# Editing a nanobody against a DUF721 protein

The target is a DUF721 domain-containing protein from Thermotogota.

Target sequence: MKELREILDELARRNKLFLQIKSRMVLREWERIVGEHVARHTTPFINGNTLVITCDDPIWLMEISFFKDEIKRKFNDLAGIEIVKKVVLKRR

Starting nanobody, numbered sequentially along the chain: QVQLVETGGGLVQPGGSLRLSCTASGFTVSTNTMTWYRQAPGKQRELVAVISSTEDRTNYTDSVRGRFTISRDNTKNMVYLQMNSLKPEDTAVYYCNVFPSDSWGQGTQVTVSS

Predicted complex (target, then binder):
Amino acid sequence: MKELREILDELARRNKLFLQIKSRMVLREWERIVGEHVARHTTPFINGNTLVITCDDPIWLMEISFFKDEIKRKFNDLAGIEIVKKVVLKRR
Amino acid sequence: QVQLVETGGGLVQPGGSLRLSCTASGFTVSTNTMTWYRQAPGKQRELVAVISSTEDRTNYTDSVRGRFTISRDNTKNMVYLQMNSLKPEDTAVYYCNVFPSDSWGQGTQVTVSS
């Protein structure tokens, strides 16, 4: 019989995998979240509970910074659960 | 079909005030993040002000903070930009928009000149 700790670790790993799969599914809809124009200038990825948005244009980085909270909200709404807790912008 | 019509622009002296209006159709202003942008001749369109879909939180680009106020009237499906202490560098065509739409209206011209 597995120890309680081993059972809890297994459940945590399954939940982590589910969130990773769900995150990739939502990221396929990036254009729906940020629009075609922003999507063309950005590359998103999830690192833990952080949505990292990379962009090589400093003008677009500044503009996107005004929408961080809205992007987080739209991402989590599309996911149906809270995956993203923080949005970080990085220059590519 | 998303449509945005900007009005209220005009010619004003430095230090003057204008109130821009944006009439939205095809979507509900109250559930969307609304924006004002401006574009001066020969420059890229720049974000001026944002009002969030929740709690009416606002944000502004540094050059207008303290002088401009974005607001909305959800019963009229309208967005406003109150512009005070206008400066010549505020001269531009002003556009409202809804995040994340790439559809733009014709805008309204604001000219600040002696």
């Amino acid at each position: 019989m597995k120890e309680l700790r081993e059972i809890l670790d297994e459940l945590a790993r399954r939940n982590k995998l589910f969130l990773q799969i769900k995150s990739r599914m939502v990221l396929r809809e990036w254009e729906r979240i940020v629009g075609e124009h922003v999507a063309r200038h950005t590359t998103p990825f999830i690192n833990g509970n952080t949505l990292v948005i990379t962009c090589d244009d400093p003008i677009w980085l500044m503009e996107i910074s005004f929408f961080k909270d809205e992007i987080k909200r739209k991402f989590n709404d599309l996911a149906g659960i809270e995956i993203v807790k923080k949005v970080v912008l990085k220059r590519r | 079909q998303v449509q945005l019509v900007e009005t209220g622009g005009g010619l004003v002296q430095p230090g003057g005030s204008l109130r821009l209006s944006c009439t939205a159709s095809g979507f509900t202003v109250s559930t969307n993040t609304m924006t004002w942008y401006r574009q001066a001749p020969g420059k890229q369109r720049e974000l001026v002000a944002v009002i969030s879909s929740t709690e009416d939180r606002t944000n502004y680009t540094d050059s207008v903070r303290g002088r401009f106020t974005i607001s909305r009237d959800n019963t009229k499906n309208m967005v406003y930009l109150q512009m005070n202490s206008l400066k010549p560098e505020d001269t531009a065509v002003y556009y409202c928009n809804v995040f994340p739409s790439d559809s733009w209206g014709q805008g309204t011209q604001v000219t600040v000149s002696s």

Every structure and binding change described here is a computer prediction, and none has been measured.

## The CDR loops at the target's helices

The first mutant is T35F, at a CDR1 threonine that rests against the target's F67. Between this mutant and the starting design, which serves as the baseline, the better predicted binder by far is the baseline. The mutant has no reliable modelled pose. A phenyl ring is much larger than a threonine side chain, and there may be no room for it beside F67.

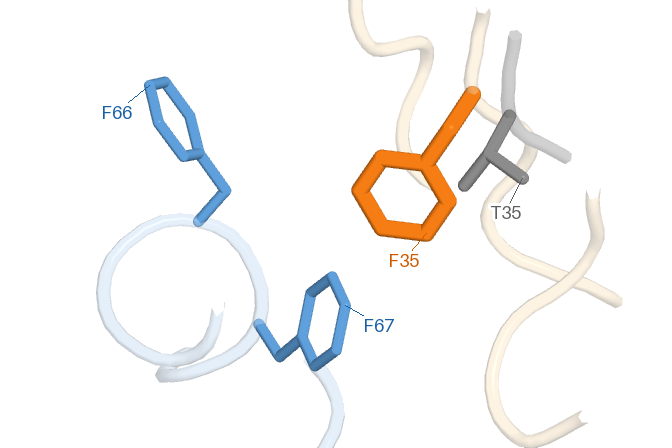
T35F is shown near target F66 and F67, with the old side chain gray, the new one orange and target residues blue. Dashes in these pictures mark polar contacts in a single prediction; the text goes by what most predictions agree on, which may be fewer bonds.

S53Y/P100L changes a CDR2 serine that hydrogen-bonds to target E70 and a CDR3 proline that lies against target V34 and G35. What the pair produces is far weaker predicted binding. The nanobody cannot be placed with confidence. Both edits add bulk at contact points, but this mutant cannot separate their effects.

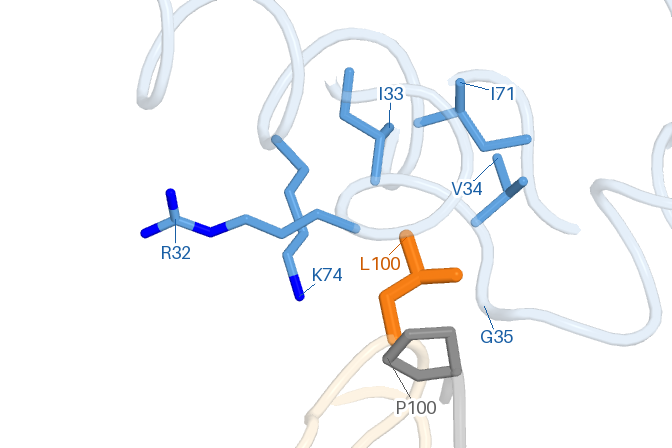
P100L is shown with target R32, I33, V34, G35, I71 and K74.

P100V changes only the proline that touches target V34 and G35. Set against the baseline, this mutant is predicted to bind far more weakly. Its pose is also uncertain. Valine is nonpolar and close to proline in size, so the missing feature may be the ring, which restrains the backbone and could hold CDR3 in shape.

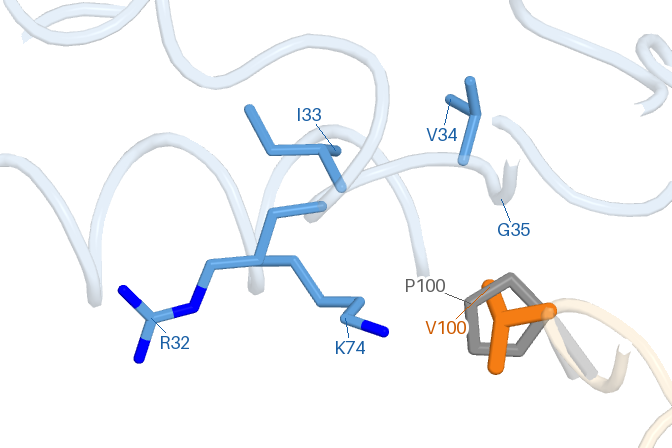
P100V is shown beside target R32 through G35 and K74.

T33N replaces a CDR1 threonine that touches target F67 and hydrogen-bonds to target E70. Of the two designs, the baseline is the better predicted binder. No dependable pose emerges to show new contacts. Asparagine can still form hydrogen bonds, but its longer, flat amide may fit less well than threonine's hydroxyl and methyl groups.

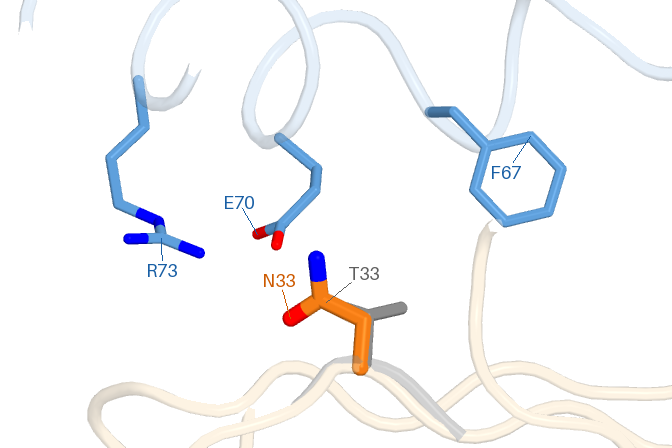
T33N, laid onto the baseline's pose, is shown with target F67, E70 and R73.

P100L now appears alone, putting leucine where proline meets target V34 and G35. The edit yields much weaker computed binding. Again the pose is unresolved. Leucine here is enough to account for the earlier double mutant's loss, leaving the effect of S53Y unknown, and it supports the idea that hydrophobicity cannot substitute for proline's geometry.

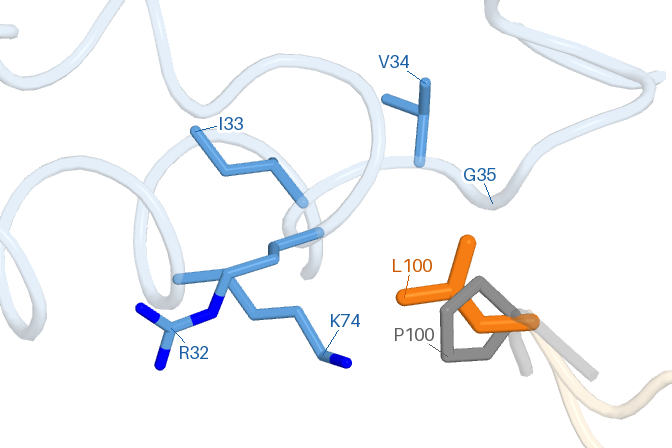
P100L is shown beside target R32 through G35 and K74.

T31S/D102G pairs a CDR1 position that has no lasting target contact with a CDR3 aspartate that touches target H37, hydrogen-bonds to its backbone and sits near the similarly charged target E36. Mutant and baseline are predicted to bind about equally, so the baseline stays. Neither new residue keeps a hold on the target. Relief from charge repulsion may offset the lost contacts, or the aspartate may contribute little.

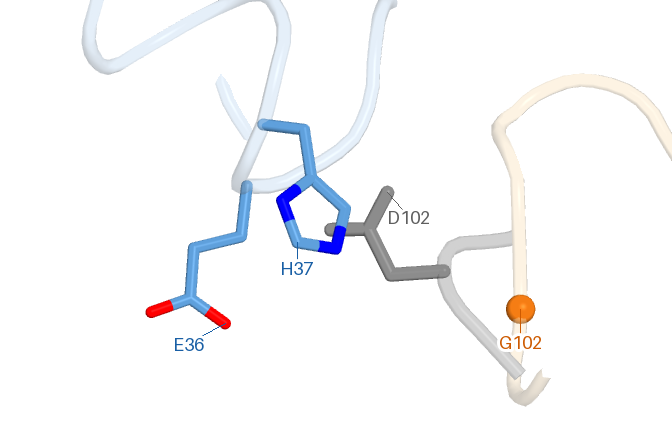
D102G is shown with target E36 and H37.

T33N/D102H changes both the threonine against target F67 and E70 and the aspartate against target H37. The better binder of the two, by prediction, is the baseline. The mutant's placement is too uncertain to read contacts from. The result resembles that of T33N alone, so the histidine offers no evident rescue.

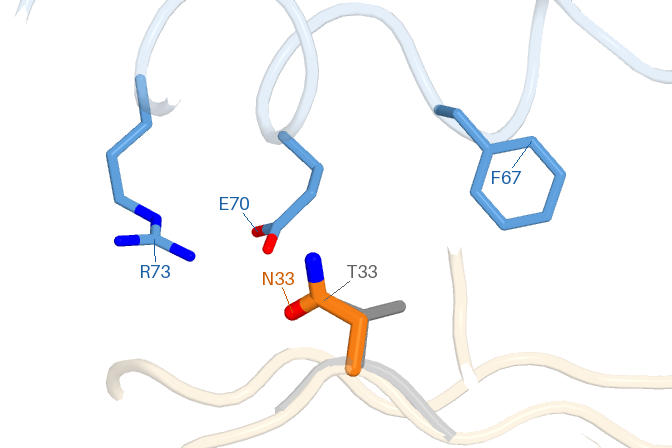
T33N from the double mutant, overlaid on the baseline's pose, is shown with target F67, E70 and R73.

## CDR2, CDR3 and the surface around them

S53V/F99W replaces the serine bonded to target E70 and a CDR3 phenylalanine nestled among target F67, E70, I71 and K74. What these edits produce is tighter predicted binding, and both enter the baseline. V53 only grazes target E70 and R73, while W99 keeps the phenylalanine's partners and also reaches target V34. The larger ring may cover more nonpolar surface, but neither edit can take the credit alone.

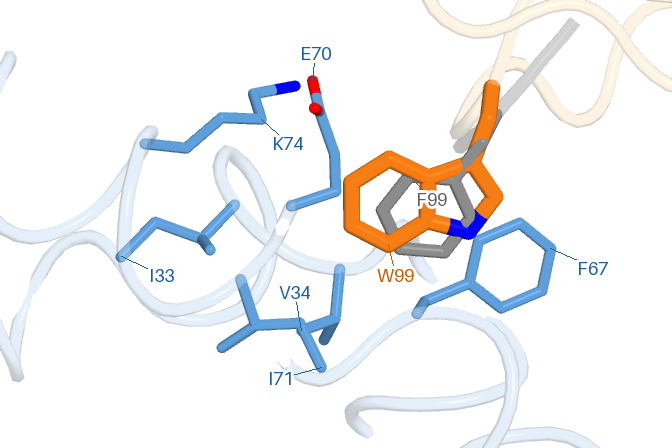
F99W is shown among target I33, V34, F67, E70, I71 and K74.

E55D shortens an acidic CDR2 side chain that makes no persistent contact with the target. Compared with the baseline, the mutant is expected to bind about the same, and it is not kept. D55 stays free of the target too. Elsewhere, binder S52 and T54 gain hydrogen bonds to target E70 and R73 respectively, and W99 loses target V34. Modelled contacts can evidently shift with little net effect.

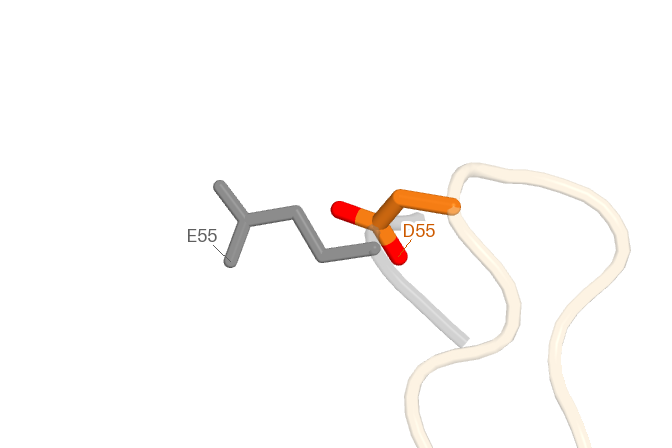
E55D is shown with no target residue close enough to be drawn.

D102Y puts tyrosine in place of the aspartate that leans on target H37. Here the better predicted binder is the mutant, which becomes the baseline. Y102 retains H37 and extends to target W60, although W99 loses target V34. Removing the charge with glycine, alongside T31S, made little difference, so the gain probably comes from placing a ring against the target's aromatic side chains.

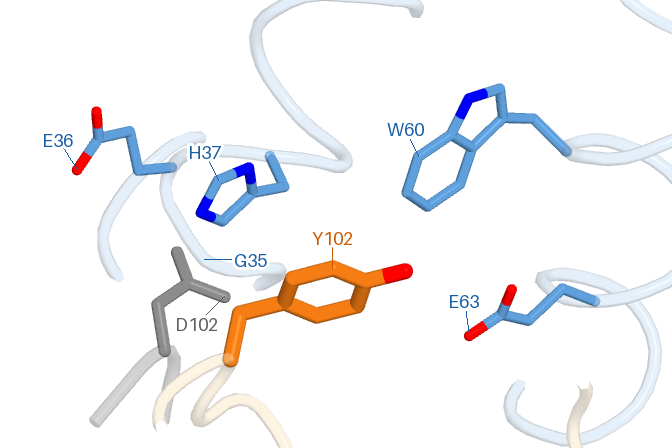
D102Y is shown with target G35, E36, H37, W60 and E63.

P100I tries isoleucine at the proline facing target V34 and G35. The result is far weaker modelled binding. No trustworthy pose is found. Valine, leucine and isoleucine all behave alike here, which points to a need for proline's compact ring or the backbone shape it imposes.

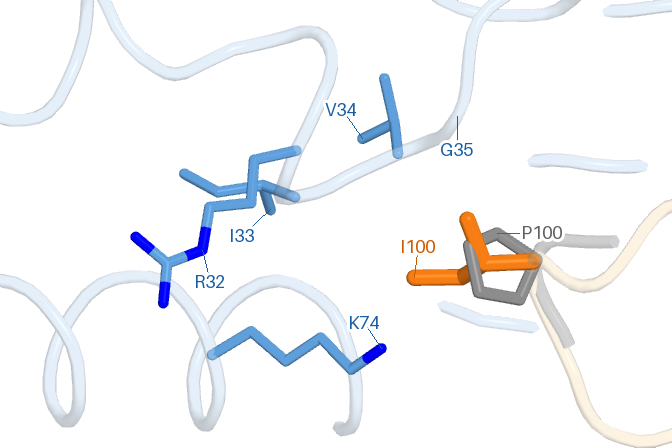
P100I is shown beside target R32 through G35 and K74.

S52R/T54I alters CDR2, where S52 touches target E70 and T54 brushes target E70 and R73. Against the baseline, the mutant is predicted to bind more weakly. R52 forms a salt bridge with E70 and a hydrogen bond to the backbone of target F66, while I54 has no stable contact. Meanwhile, binder Y102 loses target H37 and W60. The edits may shift the nanobody so that an attractive local pairing costs useful packing elsewhere.

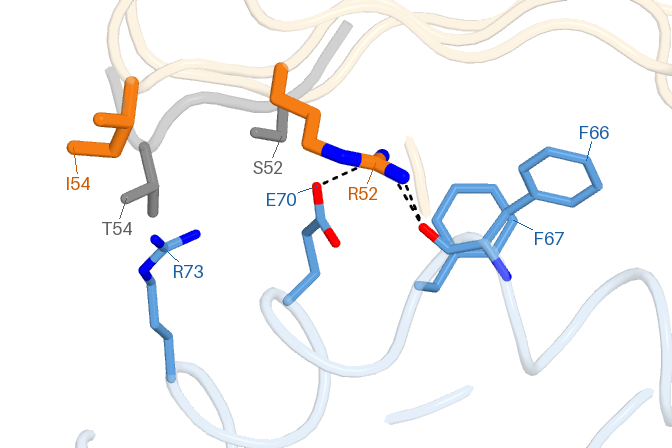
S52R/T54I is shown with target F66, F67, E70 and R73.

R57H replaces a CDR2 arginine that forms a salt bridge with target D69. Neither design is the clearly better predicted binder, and arginine stays. H57 makes no sustained contact with the target. The bridge appears to be worth little, as is common when water can solvate the separated charges.

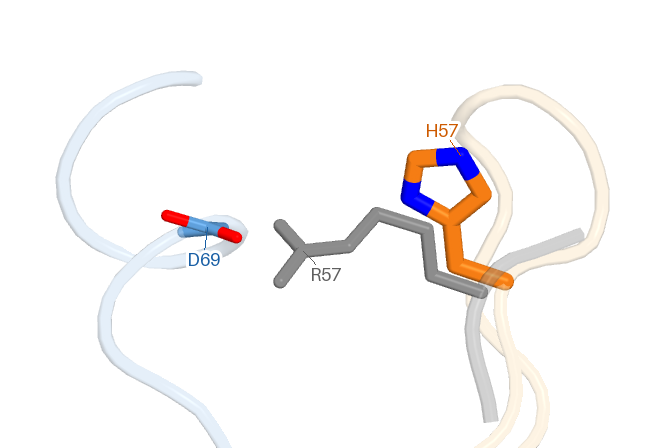
R57H is shown with target D69.

W99F restores phenylalanine where tryptophan meets target F67, E70, I71 and K74. The edit leaves predicted binding essentially unaltered, and the baseline keeps W99. F99 touches the same residues, so either ring seems adequate in this setting. That is a further reason not to assume that tryptophan drove the gain from S53V/F99W.

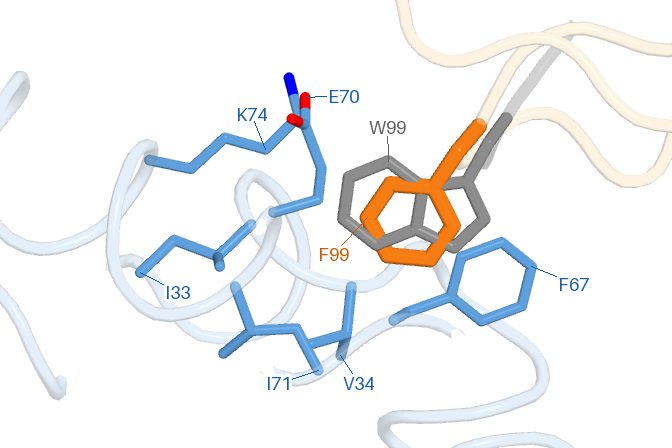
W99F is shown among target I33, V34, F67, E70, I71 and K74.

## Along the target from E63 to R73

V50W enlarges a CDR2 valine that sits against target F66 and F67. Relative to the baseline, the mutant is predicted to bind more tightly, and it is carried forward. W50 contacts target F67 and E70 and hydrogen-bonds to the backbone of F66. Binder T33 trades its F67 contact for a hydrogen bond to target R73, while binder R57 gains a salt bridge to E70 but nears the positive R73. The broad indole ring probably covers this surface better, though the rearrangements may contribute.

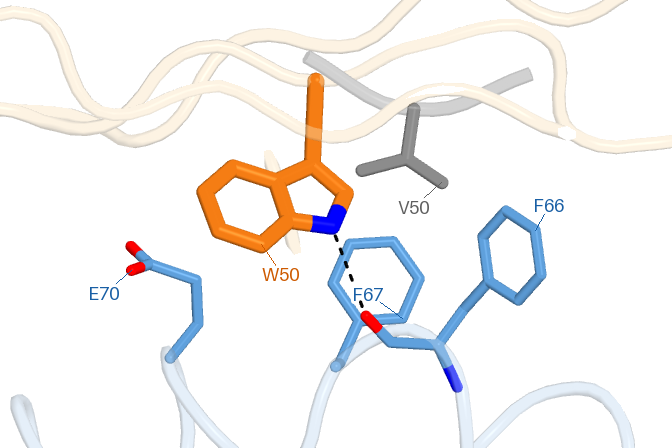
V50W is shown with target F66, F67 and E70.

W99F/Y102T shrinks the tryptophan against target F67, E70, I71 and K74, along with the tyrosine that now touches target H37, W60 and E63 and hydrogen-bonds to E63. Of the two designs, the baseline is by far the better predicted binder. F99 keeps its partners, but T102 has no firm contact. Binder T33 loses its bond to target R73, and W50 loses its backbone bond and its E70 contact. Since W99F alone was tolerated on the previous baseline, losing the tyrosine is the likelier cause, although the edits may interact.

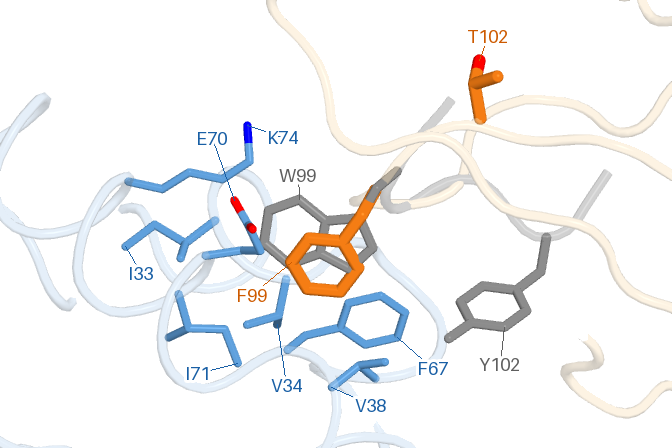
W99F/Y102T is shown with target residues including V34, V38, F67, E70, I71 and K74.

T33H replaces the threonine that now lies against target E70 and hydrogen-bonds to both it and target R73. What this edit produces is far weaker computed binding. H33 still touches and bonds to E70, but not R73. The binder also loses the hydrogen bonds from W50 and S52, and V53 parts from R73, while framework Q44 and L47 pick up target I59 and E63 respectively. Like asparagine, histidine may be too large for this spot, displacing its neighbours.

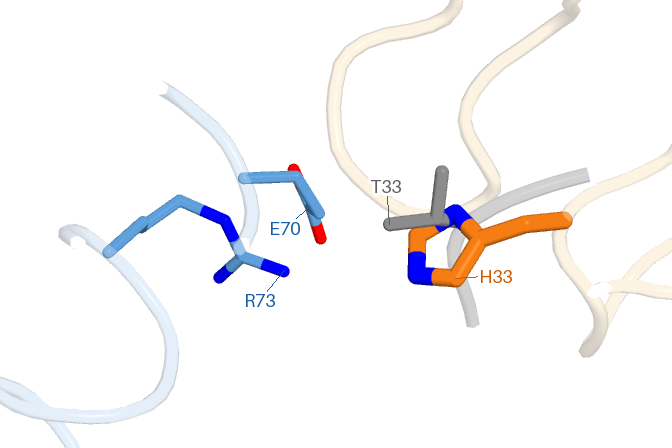
T33H is shown with target E70 and R73.

T54P/E55D changes adjacent CDR2 residues, neither of which is in steady contact with the target. Set beside the baseline, the mutant is predicted to bind more tightly, and both edits are kept. P54 rests against target R73 and the backbone of V53 hydrogen-bonds to that arginine, while D55 remains unengaged. T33 gives up its R73 bond, and W50 loses its backbone bond and its E70 contact. E55D alone changed little on an earlier baseline, so the proline is the likelier contributor, perhaps by setting the loop in a shape that suits R73.

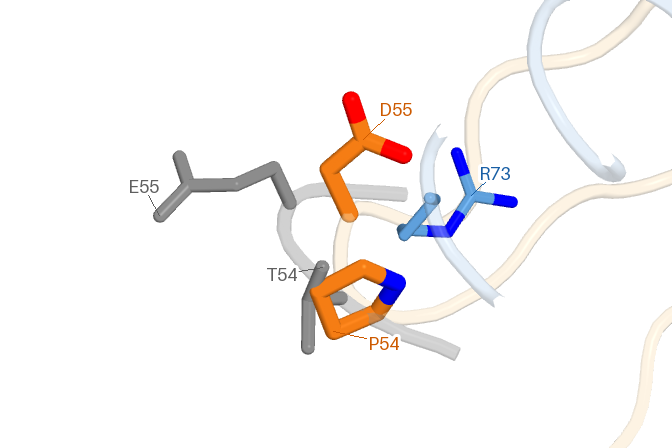
T54P/E55D is shown with target R73.

## The whole interface

The best design carries V50W/S53V/T54P/E55D/F99W/D102Y. It is predicted to bind far better than the starting nanobody, and its interface is modelled with confidence.

Final sequence: QVQLVETGGGLVQPGGSLRLSCTASGFTVSTNTMTWYRQAPGKQRELVAWISVPDDRTNYTDSVRGRFTISRDNTKNMVYLQMNSLKPEDTAVYYCNVWPSYSWGQGTQVTVSS

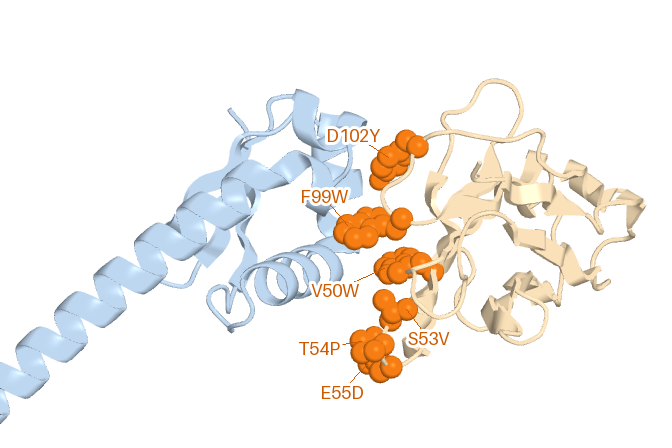
The whole final complex is shown with the target pale blue, the binder pale orange and the side chains that differ from the start as orange spheres.

The predictions favor aromatic side chains over the target's helical surface. Tryptophan at binder position 50 covers target F66 and F67. Position 99 lays a ring across target F67, E70, I71 and K74, with phenylalanine matching tryptophan when tested alone. Tyrosine at 102 reaches target H37, V38 and W60 and hydrogen-bonds to target E63. In the framework, Y37 also bonds to E63, and L47 and T61 lie against the target's phenylalanine patch, though none of these was edited.

Around those rings, the predictions favor compact or rigid residues: threonine at binder positions 33 and 35, proline at 100 against target V34 and G35, and probably proline at 54 against target R73. Binder S52 supplies a hydrogen bond to target E70. The choice of acid at binder position 55 and the salt bridge from position 57 appear to matter little.

The edits to avoid, on these predictions, are larger residues at 33 or 35, branched aliphatic replacements for P100, the S52R/T54I pair and, most likely, a small residue in place of Y102. A new salt bridge or hydrogen bond is no guarantee of tighter predicted binding, especially when aromatic packing is lost elsewhere.